Student: The target is a DUF3047 domain-containing protein from unclassified Candidatus Rokubacteria.

Target sequence: MSLAVAGLALALTLGAGPSRAVRVDDWASRQAGPLELGGAWRTYPFYERPAFTQPPAVVVDGGRPALRLSTDNESMRLGRALKVDLRQTPRLVWEWKALVLPERGDVRNRRLNDQAARLMVVFEGMRGIAYVWDTSAPVGAETQPDLLEIFQRVLIVVRSGASGVGQWHRQTRDVHADYRRVFGEEPRATNFIGLESHSNDTRSQSAALFGAVYFEPR

Starting nanobody sequence: QVQLVESGGGLVQAGGSLRLSCAASGAISSLFYMTWFRQAPGKEREFVAAVNVATGSTTYLPSVKGRFTISRDNAKNTVYLQMSSLKPEDTAVYYCGGVNNPYFSSASGVDYWGQGTQVTVSS

All structures and binding effects here are predictions, not measurements, and may be mistaken.

With residues numbered sequentially along each chain, what do the binder mutations Tyr33→Leu in CDR1 and Ser105→Tyr in CDR3 do?

Tutor: Predicted affinity falls sharply. Originally, Tyr33 rests against target Met126, while Ser105 meets target Glu149 and shares a backbone hydrogen bond with target Ile150. The variant cannot be placed reliably, so its contacts are unknown, and neither mutation can be blamed alone. The starting design remains the parent sequence.

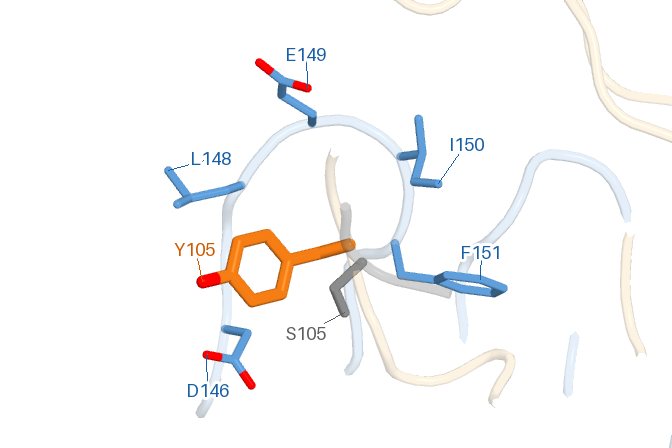
Ser105→Tyr near target Glu149, Ile150 and Phe151, with the old side chain gray, the new one orange and target residues blue. These views use one predicted model apiece and draw its polar contacts as dashes; the text counts only contacts that most of the models share.

Student: What about Ser106→Trp in CDR3?

Tutor: The predicted effect is negative, and the mutation is dropped. Ser106 only grazes target Ile150, and tryptophan merely brushes Ile150 and neighboring Glu149. The large ring seems to find nowhere to bury itself, though such faint contacts don't really explain the loss.

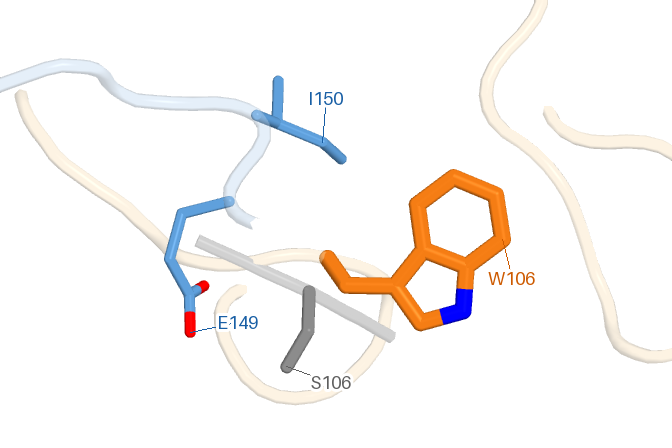
Ser106→Trp beside target Glu149 and Ile150.

Student: And Phe32→Leu in CDR1 with Ser57→Arg in CDR2?

Tutor: That pair is predicted to be very damaging, so the parent sequence stands. Phe32 lies against target Arg42 and Phe192, and Ser57 against target Glu124. No dependable binding arrangement emerges for the variant. Leucine lacks the flat face that suits arginine and aromatic neighbors, and arginine may be too long for position 57, but this step cannot separate those possibilities.

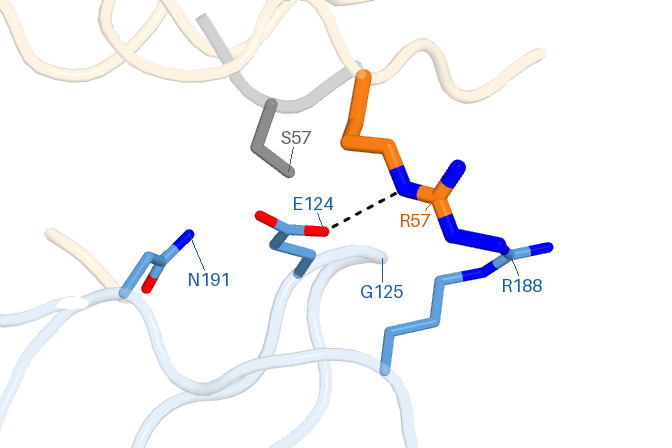
Ser57→Arg with target Glu124, Gly125, Arg188 and Asn191.

Student: How does Thr59→Ala in CDR2 fare?

Tutor: Predicted affinity falls, and threonine stays. Both residues touch target Met126, but alanine lacks threonine's hydroxyl and branching methyl group. It probably covers less of the methionine, so the contact survives in a poorer form.

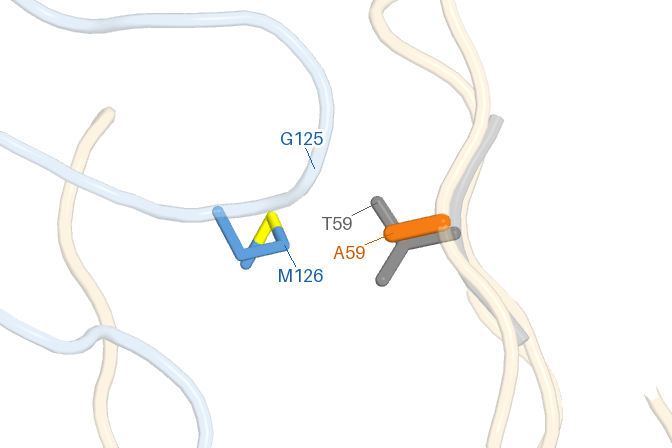
Thr59→Ala next to target Gly125 and Met126.

Student: What happens with Asn101→Ser and Ser105→Tyr, both in CDR3?

Tutor: Predicted affinity rises greatly, and this variant becomes the parent sequence. Ser101 sits against target Pro45, as asparagine did. Tyr105 keeps the contact with target Glu149 and the backbone hydrogen bond to Ile150, while adding packing against Phe151 and a hydrogen bond to Arg153. Nearby, binder Tyr103 gains contact with target Met120.

Tyrosine plausibly suits this spot by offering a ring to a hydrophobic neighbor and a hydroxyl to a charged one, although Ser101 may share the credit. Since Tyr105 can evidently be accommodated, suspicion in the first step shifts toward Tyr33→Leu.

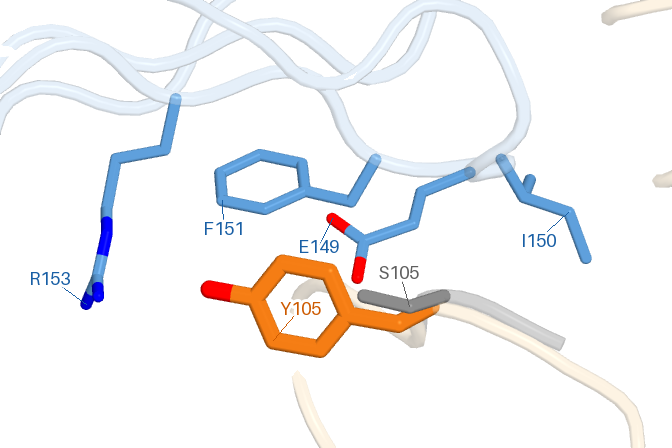
Ser105→Tyr among target Glu149, Ile150, Phe151 and Arg153.

Student: What does Tyr33→His in CDR1 do by itself?

Tutor: Its predicted effect is strongly negative, so Tyr33 is retained. Tyrosine presses on target Met126, whereas the histidine variant yields no trustworthy complex. Methionine often favors broad aromatic faces, and histidine is smaller and more polar. A need for a large ring would also fit the earlier result with leucine.

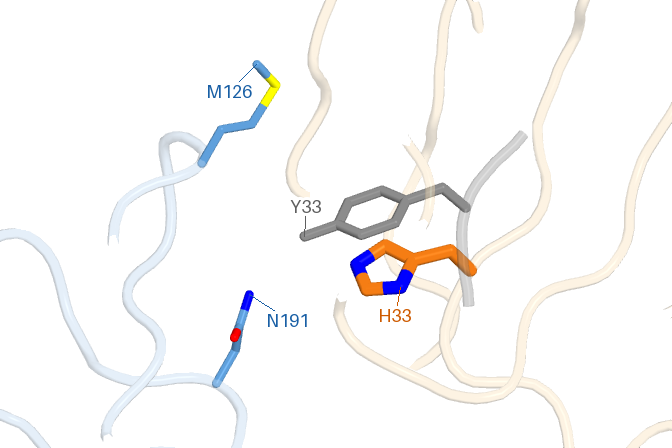
Tyr33→His near target Met126 and Asn191.

Student: How about Asn52→Phe in CDR2 together with Ser106→Gly in CDR3?

Tutor: Predicted affinity falls steeply, and neither is carried forward. Asn52 lightly touches target Glu124 and Asn191, and Ser106 skims target Ile150. In the variant, the binder docks differently, with Phe52 against target Met126 and Gly106 making no lasting contact. Glycine might loosen CDR3, or the new ring might encourage the shift. The cause is unresolved.

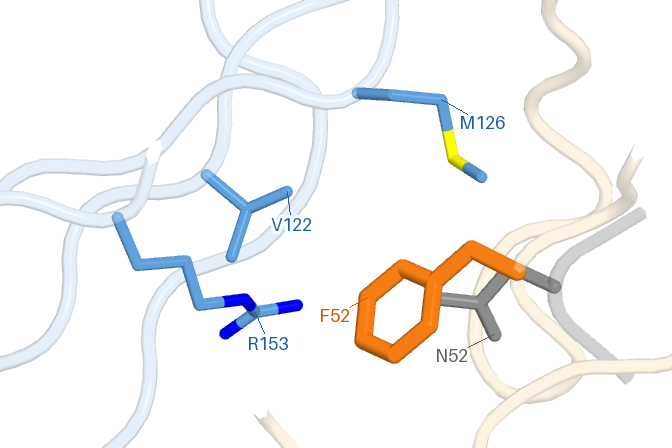
Asn52→Phe with target Val122, Met126 and Arg153, the old binder overlaid on the new pose.

Student: Suppose Ser57→Arg in CDR2 comes with Ser106→Asp in CDR3?

Tutor: The combination is predicted to be highly damaging and is discarded. In the current parent sequence, Ser57 nestles against target Glu124 and hydrogen-bonds to both it and Arg188, while Ser106 just reaches target Ile150. The variant's placement is uncertain. Arg57 could be repelled by target Arg188, and Asp106 by target Glu149, but both ideas are inferences.

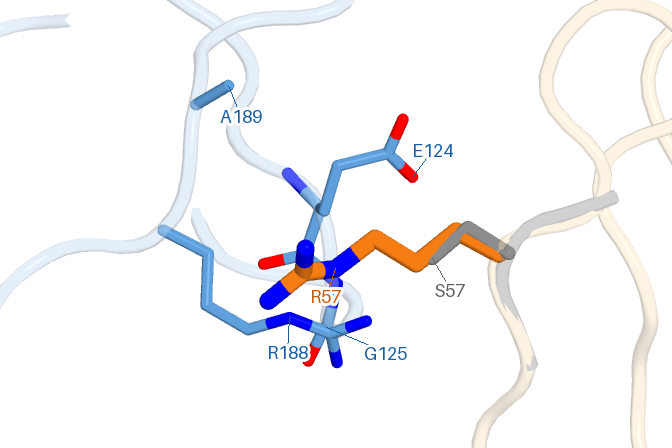
Ser57→Arg with target Glu124, Gly125, Arg188 and Ala189, the variant overlaid on the earlier design's pose.

Student: What follows from Phe32→Lys in CDR1 and Pro102→Ile in CDR3?

Tutor: A large fall in predicted affinity, leaving the parent sequence unchanged. Phe32 and Pro102 both lean on target Phe192, and the proline also meets target Tyr44. No convincing complex is found after the mutations. Lysine would bring charge to this aromatic patch, and losing proline could alter the loop's shape. Either might be responsible.

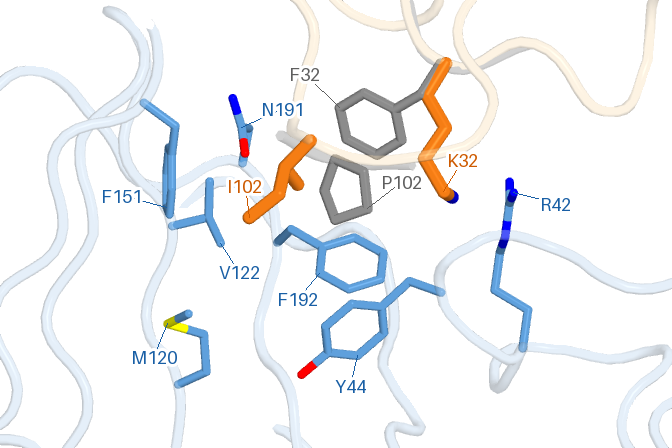
Pro102→Ile and Phe32→Lys near target Arg42, Tyr44 and Phe192, the variant overlaid on the earlier design's pose.

Student: And Ser57→Leu alone, in CDR2?

Tutor: The predicted effect is strongly negative, so serine stays. Leucine still touches target Glu124, but its side chain cannot make serine's hydrogen bonds to Glu124 and Arg188. This step isolates position 57 and suggests that a small polar residue suits these charged surroundings better than a bulky hydrocarbon.

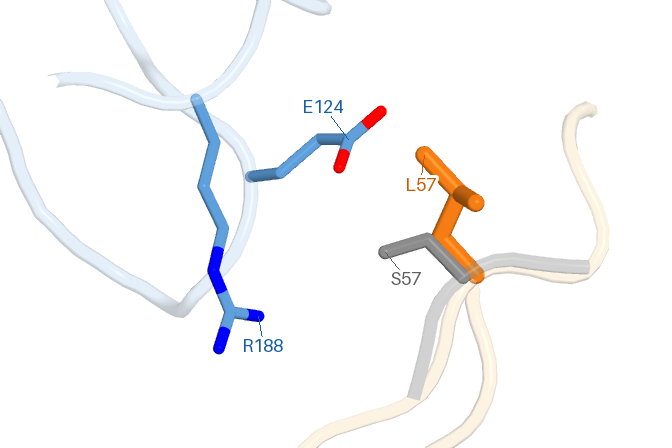
Ser57→Leu beside target Glu124 and Arg188.

Student: What of Phe32→Thr in CDR1 paired with Ser57→Arg in CDR2?

Tutor: Predicted affinity falls a long way, and the pair is set aside. The parent sequence has Phe32 on target Phe192 and Ser57 bonded to target Glu124 and Arg188, while the variant has no reliable fit to inspect. Threonine may be too short to replace the ring, or arginine too large to replace serine. Every variant with Arg57 so far fares poorly, but each carries another mutation.

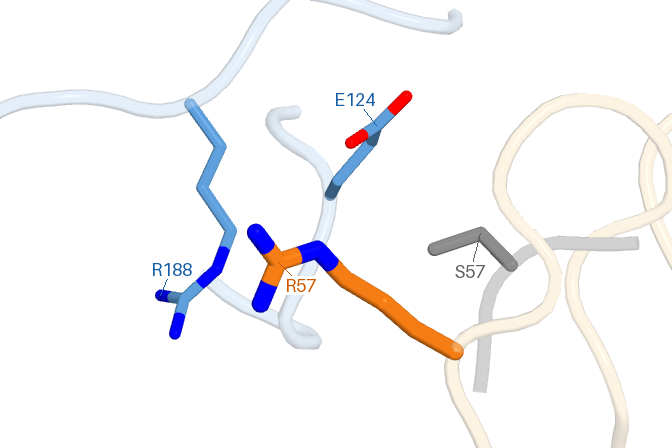
Ser57→Arg alongside target Glu124 and Arg188.

Student: How do Ile28→Thr in CDR1 and Tyr103→Ile in CDR3 turn out?

Tutor: Together they are predicted to be advantageous, and both enter the parent sequence. Position 28 has no persistent target contact before or after. Tyr103 lies against target Tyr44, Met120, Val122 and Phe151, and isoleucine keeps these partners except Met120. Binder Asn52 also gains a hydrogen bond to target Glu124.

A compact, branched side chain may fit this hydrophobic patch more comfortably than tyrosine with its hydroxyl. Still, an indirect contribution from Thr28 cannot be excluded.

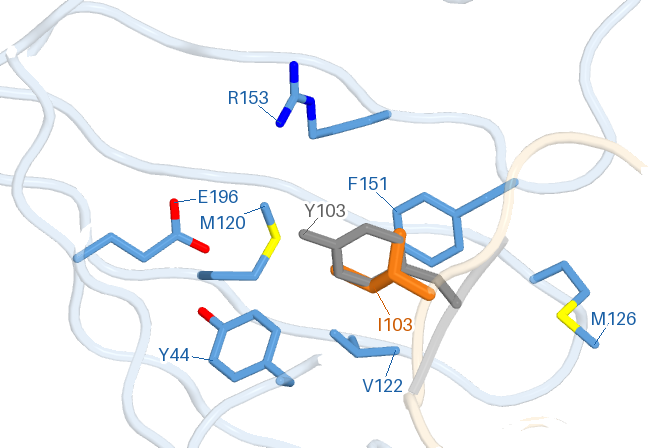
Tyr103→Ile amid target residues including Tyr44, Met120, Val122 and Phe151.

Student: What does Asn52→Phe in CDR2 do alone on this parent sequence?

Tutor: Predicted affinity rises, and Phe52 is adopted. It trades asparagine's hydrogen bond to target Glu124 for packing against Asn191 and Phe192. Target Arg42 gains a hydrogen bond to the backbone of binder Ser29 and contact with binder Phe32, while framework Phe47 reaches target Met126. In exchange, binder Thr55 and Ser57 lose hydrogen bonds to Glu124, and Phe32 leaves Asn191.

The added packing appears to outweigh those losses, which suggests that Ser57's bond to Glu124 is dispensable here. The earlier fall with Phe52 may reflect the accompanying Gly106 or the different parent sequence.

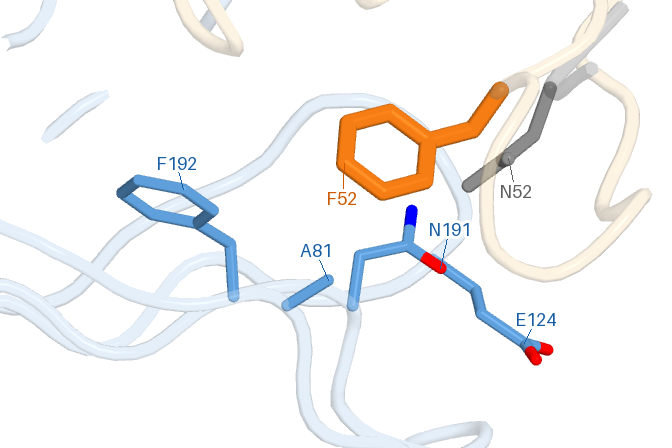
Asn52→Phe with target Ala81, Glu124, Asn191 and Phe192.

Student: And Ala50→Ile in CDR2?

Tutor: It is predicted to be tolerated, with essentially no change, so Ala50 stays. Alanine hardly reaches target Met126, whereas isoleucine sits against it. Binder Thr59 gains a hydrogen bond to the backbone of target Gly125, but binder Phe47 loses its contact with Met126. Isoleucine may simply replace packing that was already supplied.

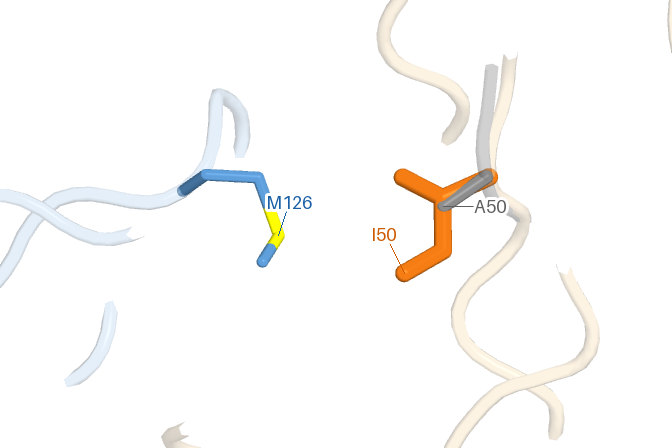
Ala50→Ile next to target Met126.

Student: Which design comes out best overall?

Tutor: The one carrying Ile28→Thr, Asn52→Phe, Asn101→Ser, Tyr103→Ile and Ser105→Tyr. Its predicted affinity is far above that of the start, and its interface is modelled with confidence.

Final sequence: QVQLVESGGGLVQAGGSLRLSCAASGATSSLFYMTWFRQAPGKEREFVAAVFVATGSTTYLPSVKGRFTISRDNAKNTVYLQMSSLKPEDTAVYYCGGVNSPIFYSASGVDYWGQGTQVTVSS

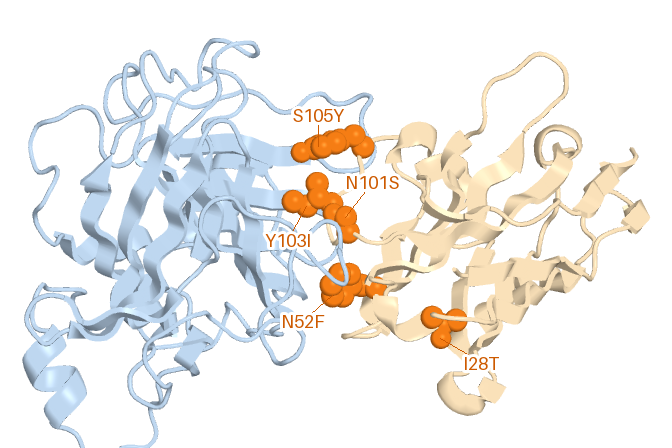
The whole final complex, with the target pale blue, the binder pale orange and side chains that differ from the start as orange spheres.

Student: So what does this target want from a binder?

Tutor: The predictions favor hydrophobic packing around a CDR3 held by backbone hydrogen bonds, from binder Asn100, Phe104 and Tyr105 to target Phe46, Phe151 and Ile150, respectively. Within that loop, they favor isoleucine at 103, finally modelled against target Met120, Val122 and Phe151, and tyrosine at 105 against target Glu149 and Phe151. Each arrives with a companion mutation, so its individual benefit is inferred.

Around target Phe192, the favored design has an aromatic ring at binder position 52 and retains Phe32 and Pro102, though those two are never changed alone. At target Met126, the predictions prefer a broad ring at binder position 33 and threonine over alanine at 59. Framework Phe37 and Phe47 cover target Ile150 but are untested. Beside target Glu124, binder position 57 does best small and polar.

The predictions argue against histidine at 33, leucine or probably arginine at 57, and tryptophan at 106, where no variant tried improves on serine. Extra bulk at 50 brings no predicted gain, so a new contact is best judged together with whatever it displaces.